User: The target is an MmcQ/YjbR family DNA-binding protein from Rhodococcus: MSSPIDDLLHHCRSLGLTADVGTMFRSPALRCEGKVFAFVGHNDTLIVKLPHDRIAELDADGLGHQVTMGERTMREWAEVPAGPAPELWNDLTVEAYRFVSSLVS

The starting minibinder is: GYYVFEYISEAPYSSTDESEVIITEEQAEKIKNGETVTLQDGDKELTVKVFSATYDPEKDVTKAFGEITIDDDPEEPYPVMGKVYPATEEELNN

The two are predicted to dock like this:
């Protein structure tokens, strides 16, 4: 039985991406060169680091939104509920890898 | 006892080396109370300005949202969301 993070890791690696597993908030998380780019929150939501404009597109499509507490938001972290299309999390995780990889290089 | 402040932020990765900082009880109480606190993250000093904090007594975790600045450069604040929880012996020893 695999966890959602293990499934996302395998997806990344199937595309030749060099990701590994670490922790965030005491849960498994995906890292690119030691920096977390994706993890699953307690409410079965994917948390991913993405460009602000991309998160705005997700929000407009009803697929996710910026990480929020009260009236405060993160511009480059998104919350994405599990949806009916399993490919959404796979695709967003790859996008997050590429975004974070560009920031650490 | 000691606590952990674990966070995600929008600071450039070259500006911070870690997402997890061991903090004192006094620093944890400041975060829990919405007070500004100074933390050491590797060889860099973070100033955390807390805008809101919410305590979950079932998990003994405080979730905080705020801004961080690195090395006291107030012109470069970055959003931060983090959690404060008691450190385990393993966390203190690593």

Reply: Every structure and outcome here is a prediction, with no affinity measurements behind it.

User: How would you describe the impact of the binder edits E6T+E10P+P79E?

Reply: Strongly negative, most likely, with no reliable complex predicted. In the starting binder, E6 hydrogen-bonds to the backbone of target F25, and E10 to that of R75 and E76, while P79 only grazes target M74. Shorter threonine and rigid proline may forfeit those bonds, though no edit is isolated.

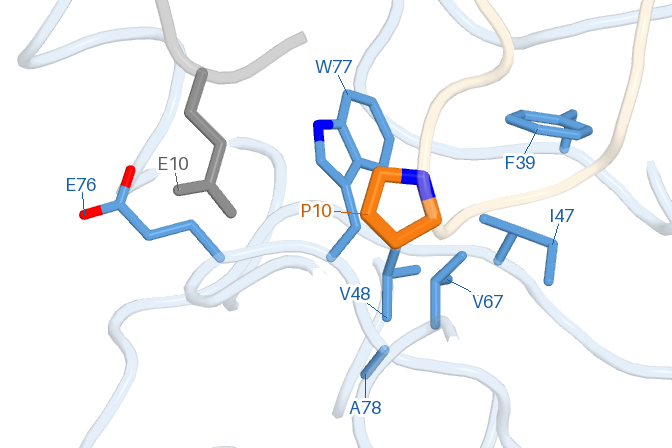
E10P overlaid on the earlier pose near target E76 and W77, with old side chains gray, new ones orange and target residues blue. Only one of the repeated predictions is pictured each time, with dashes for its possible hydrogen bonds; a bond that most other predictions lack is treated as absent in the text.

User: How do I8V+S19M+F65V affect the favourability of binding?

Reply: It drops sharply in the prediction, and the binder's placement becomes uncertain. On strand 1, I8 rests against target M24, M74 and W77, and valine may fill that greasy patch poorly. But F65, lying along the target's M69–M74 loop, and S19, at the edge of M24, change too.

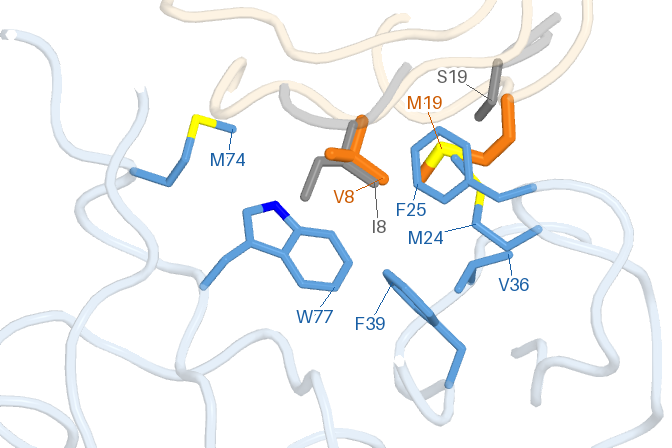
I8V and S19M with target M24, M74 and W77.

User: Is binding stronger or weaker with E91Q?

Reply: Much weaker, by prediction, with no dependable pose. E91, on the binder's second helix, forms a salt bridge with target R26. Glutamine is similar in size but neutral, which suggests the charge matters here.

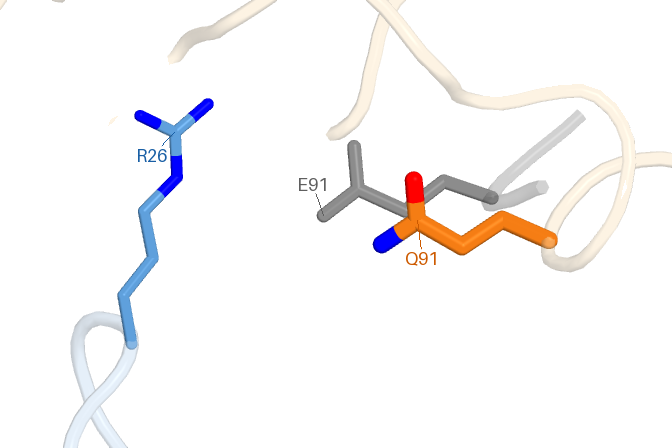
E91Q beside target R26.

User: Could S9V+F65V+A87Y boost binding?

Reply: No, they likely reduce it greatly, leaving the docking unresolved. S9 bonds to target W77 through its backbone, which valine retains, and A87 only brushes target R26. Shrinking F65 could loosen its fit against the target's M69–M74 loop, but the accompanying edits cloud that reading.

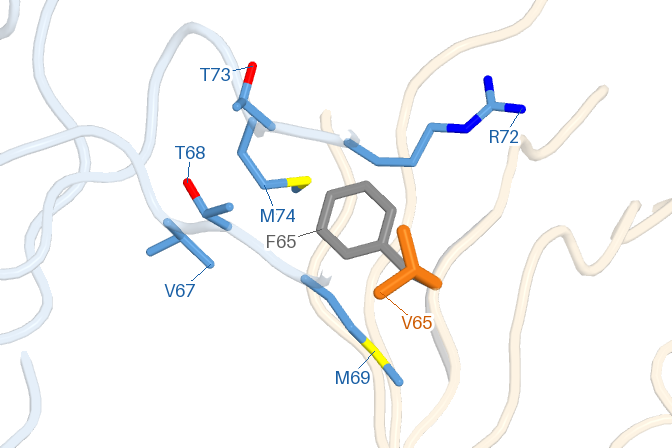
F65V overlaid on the earlier pose near target M69, R72 and M74.

User: What impact does K63M have?

Reply: Very negative, most likely, and no trustworthy pose emerges. K63, on strand 5, leans on target M69. Methionine should suit that neighbour, so the contact doesn't explain the loss.

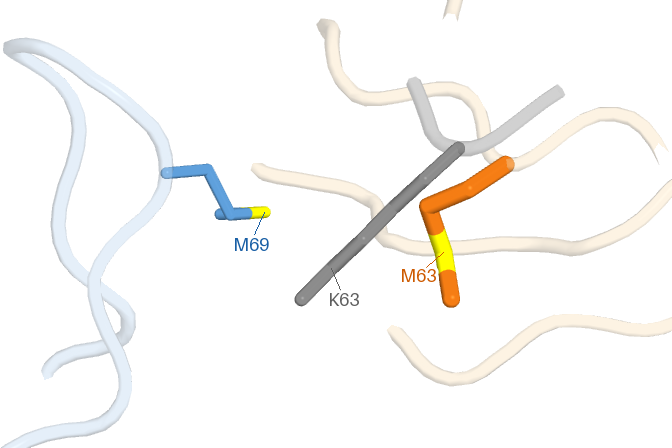
K63M beside target M69.

User: What happens to the favourability of binding with E10R+Y13H?

Reply: It is predicted to fall steeply, with no settled arrangement. Arginine replaces the binder's acidic link to the target backbone and puts positive charge near target R75. Histidine offers less nonpolar surface than Y13, which lies against target V100, L103 and V104. Either loop edit could be responsible.

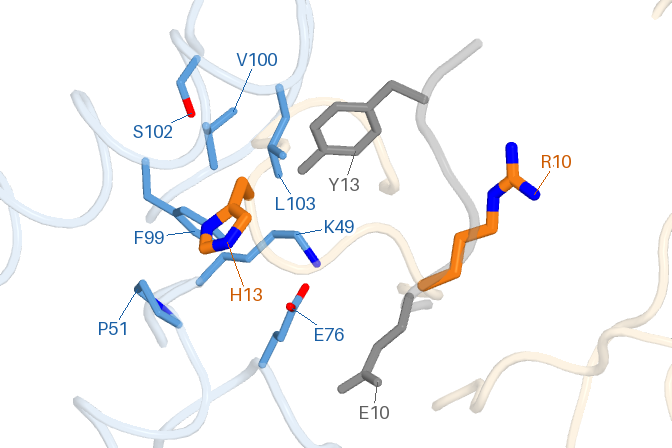
E10R and Y13H overlaid on the earlier pose near target E76, V100 and L103.

User: Stronger or weaker with E6I+K83S?

Reply: Far weaker in the model, which cannot place the binder reliably. Both original residues touch target F25. Isoleucine's side chain cannot hydrogen-bond to its backbone as E6 does, and serine has less reach than K83, so the pair may loosen the hold on that loop.

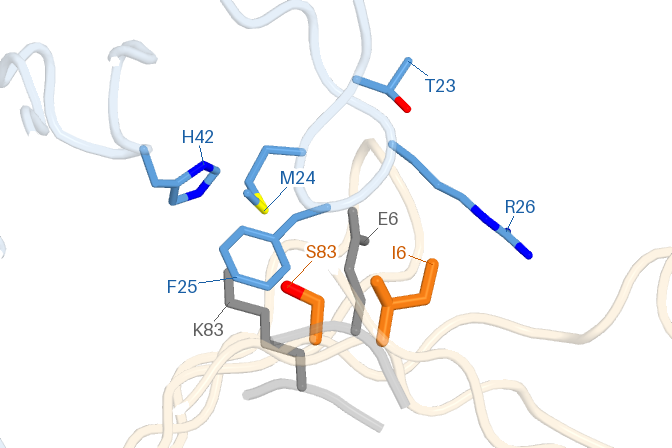
E6I and K83S around target M24, F25 and H42.

User: Could F65Q+V80F improve binding?

Reply: No, a large loss is expected, and the pose is uncertain. Glutamine replaces the ring lying along the target's M69–M74 loop, while phenylalanine adds bulk where V80 only skims target M74. Their effects cannot be separated.

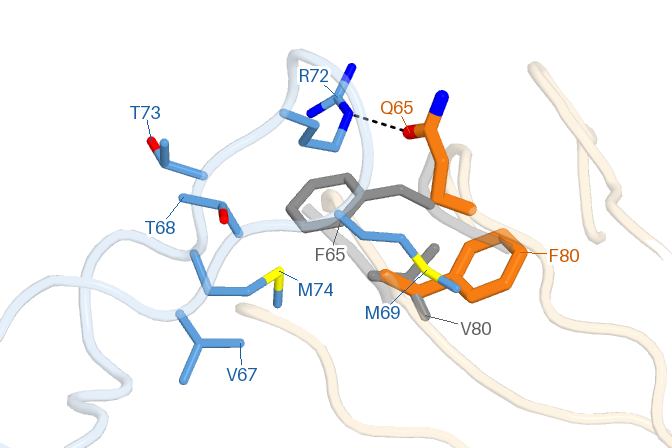
F65Q and V80F near target M69, R72 and M74.

User: How would you rate the impact of E6W+S52V+A64V?

Reply: Heavily negative, most likely, again without a credible complex. S52 and A64 have only marginal contact with target M69. Bulky tryptophan cannot accept a hydrogen bond from target F25's backbone as E6 can. Every variant replacing E6 so far fares badly, though each carries other edits.

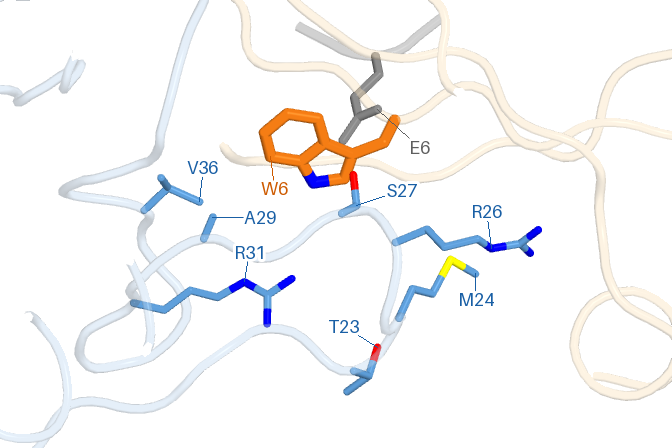
E6W near target T23, M24 and R26.

User: How does F51M affect the favourability of binding?

Reply: It goes up in the prediction, making this the best design so far. F51, on strand 4, sits against target R72, whereas the more flexible M51 has no consistent target contact at this step. The contacts don't explain the gain.

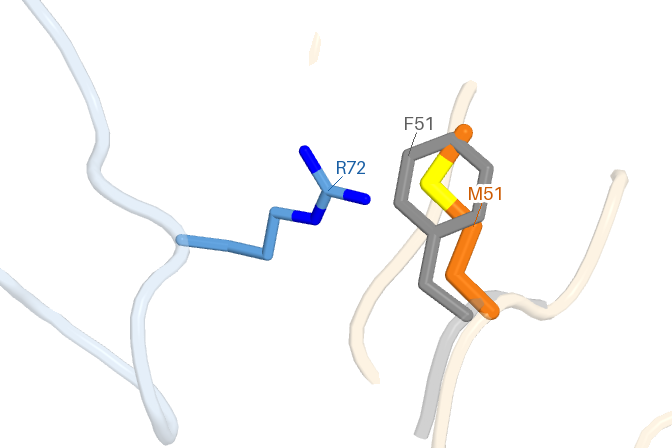
F51M beside target R72.

User: With F51M carried forward, is binding stronger or weaker after K59E+K83R?

Reply: Weaker, as modelled, so these edits are dropped. Binder R83 meets target F25 just as lysine does, and E59, in a loop, newly grazes target H42. Binder M81 gains contact with target M69, but S9 loses its backbone bond to target W77. No clear cause stands out.

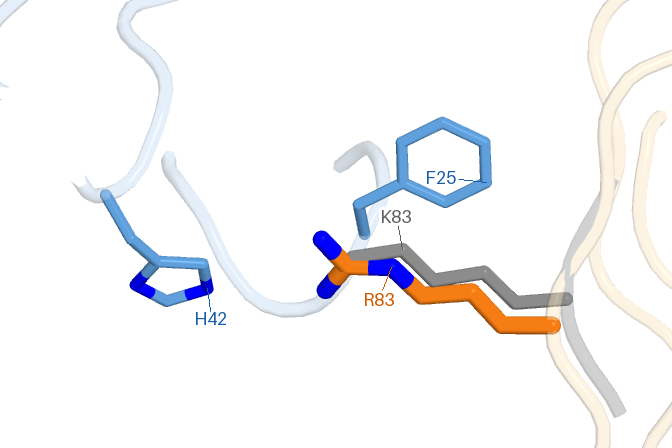
K83R near target F25 and H42.

User: Could D17E+E18D boost binding?

Reply: No, they likely weaken it severely, and the binding mode becomes unclear. Both binder acids sit at the fringe of target K35. The swap preserves charge, so side-chain reach may matter, though such light contacts hardly explain the size of the loss.

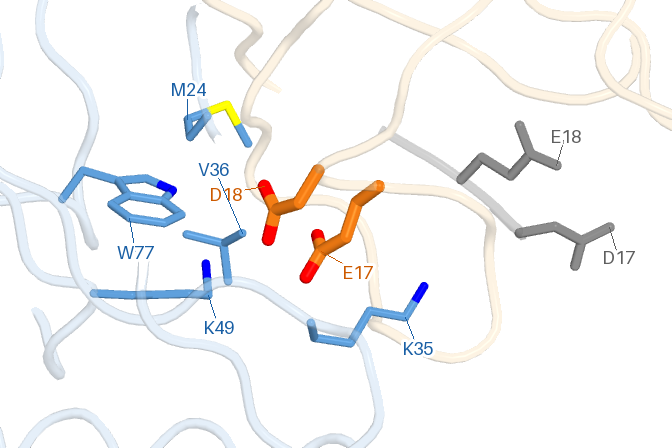
D17E and E18D overlaid on the earlier pose near target M24, K35 and V36.

User: What is the impact of F65G+K83E?

Reply: Strongly positive, most likely, and this becomes the best design so far. Binder E83 stays against target F25 and adds a hydrogen bond to H42, for which a carboxylate is a good partner. G65 gives up nearly all the ring's contact with the target's M69–M74 loop.

Elsewhere, binder I8 gains target F25 and F39, and E10 gains W77. Binder S9 and P86 lose their backbone bonds, and Y13 leaves target K49. Removing the ring may let the binder seat differently, though neither edit can take sole credit. The earlier losses with F65V and F65Q evidently don't mean the ring is essential.

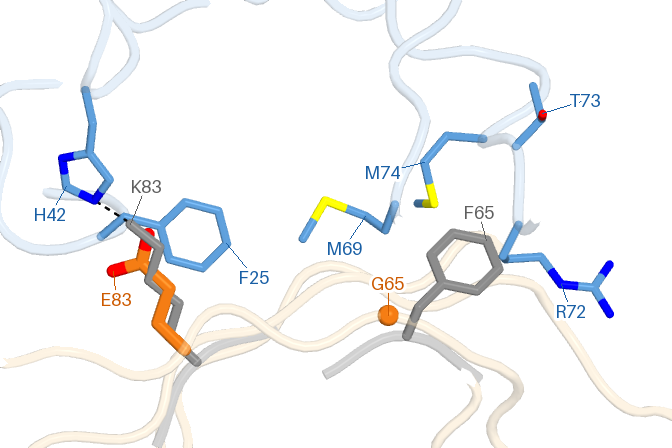
F65G and K83E with target F25, H42, M69 and M74.

User: Building on that design, how do Y7N+I8M affect the favourability of binding?

Reply: The computed favourability plunges, and no pose is convincing. Binder I8 now nestles among target M24, F25, F39 and W77, while Y7 only brushes F25. Unbranched methionine might fit less snugly, but this step cannot distinguish the edits.

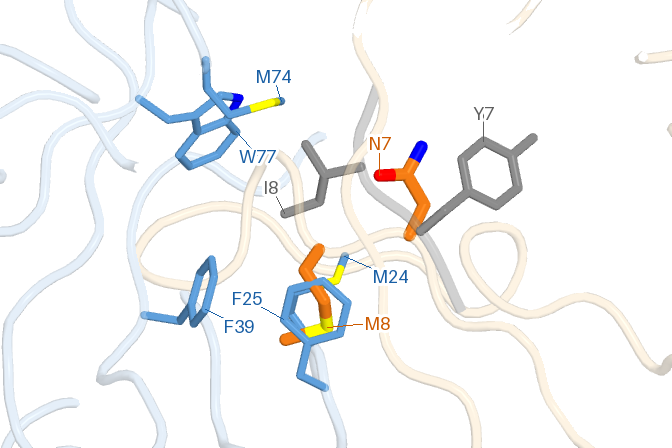
Y7N and I8M overlaid on the earlier pose near target M24, F25, F39 and W77.

User: Stronger or weaker with Y7N alone?

Reply: Much weaker, by prediction, and the placement is again unreliable. The previous loss therefore need not come from I8M. Since Y7 has so little contact with target F25, it may instead support the binder's first strand, which asparagine would favour less.

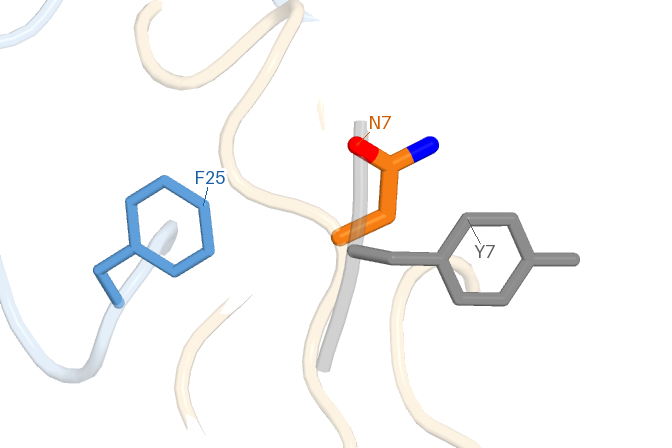
Y7N overlaid on the earlier pose beside target F25.

User: Could V80A boost binding?

Reply: No, binding likely stays about level, and the edit is not kept. Either side chain on this binder strand only skims target M74. Binder P86's backbone bond and E91's salt bridge to target R26 reappear, without a clear benefit.

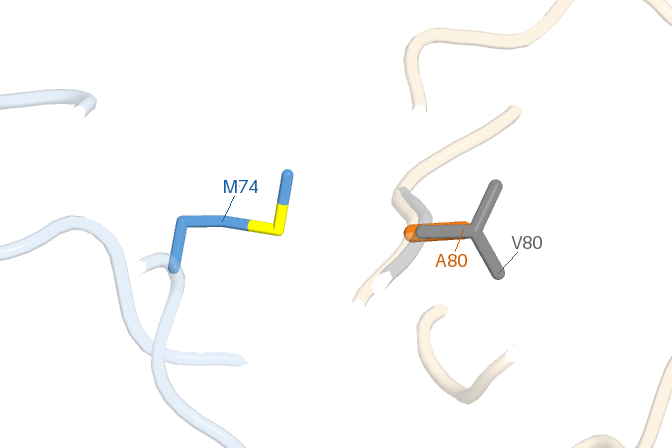
V80A beside target M74.

User: How would you describe the impact of T16D+S19A+E76K?

Reply: Positive, most likely, giving a new best design so far. None of these binder positions has lasting target contact before or after. Binder S52 trades a backbone hydrogen bond with target M69 for packing, and the P86 and E91 links to target R26 return. Those links also return with V80A, so they hardly explain the gain, which may be indirect.

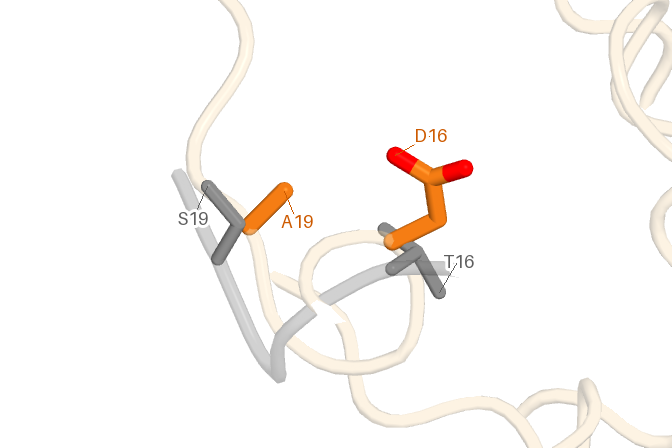
T16D and S19A, with no target residue close enough to be drawn.

User: With those kept, how do S52V+E67L+E83K affect the favourability of binding?

Reply: It falls a long way in the prediction, and the binder docks differently. Binder L67 lies against target V67, M69 and W77, replacing E67's salt bridge to target R72. K83 keeps target F25 but loses H42, and V52 moves from target M69 to P28. The new greasy contacts apparently don't compensate for the lost polar ones, though no edit is isolated.

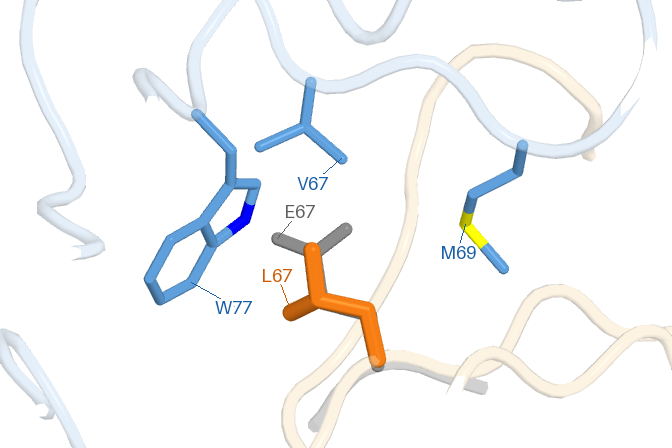
E67L near target V67, M69 and W77, with the old binder overlaid on the new pose.

User: Which design is best overall?

Reply: The one carrying T16D+S19A+F51M+F65G+E76K+K83E, predicted to bind far better than the start through a confidently modelled interface: GYYVFEYISEAPYSSDDEAEVIITEEQAEKIKNGETVTLQDGDKELTVKVMSATYDPEKDVTKAGGEITIDDDPEKPYPVMGEVYPATEEELNN

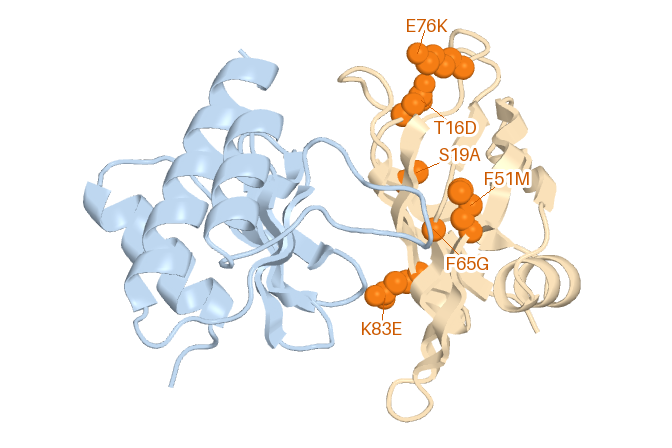
The final complex, with the target pale blue, the binder pale orange and side chains that differ from the start as orange spheres.

User: What does this target want from a binder?

Reply: The predictions favour a nonpolar centre ringed by acids. Binder I8 covers target M24, F25, F39 and W77, and M81 covers target V67, M69, M74 and W77. Binder E6, E10 and E18 bond to the target backbone at F25, R75/E76 and V36, respectively. Binder D17, E67 and E91 pair with target K35, R72 and R26, while E83 bonds to target H42.

They also favour glycine at 65 together with E83, and methionine at 51, which touches target R72 in the final model. Keep binder Y7, K63 and E91, since replacing each alone brings a large predicted loss. Avoid trading the interface acids for neutral or basic residues, or altering their length, though most of that evidence comes from combined edits.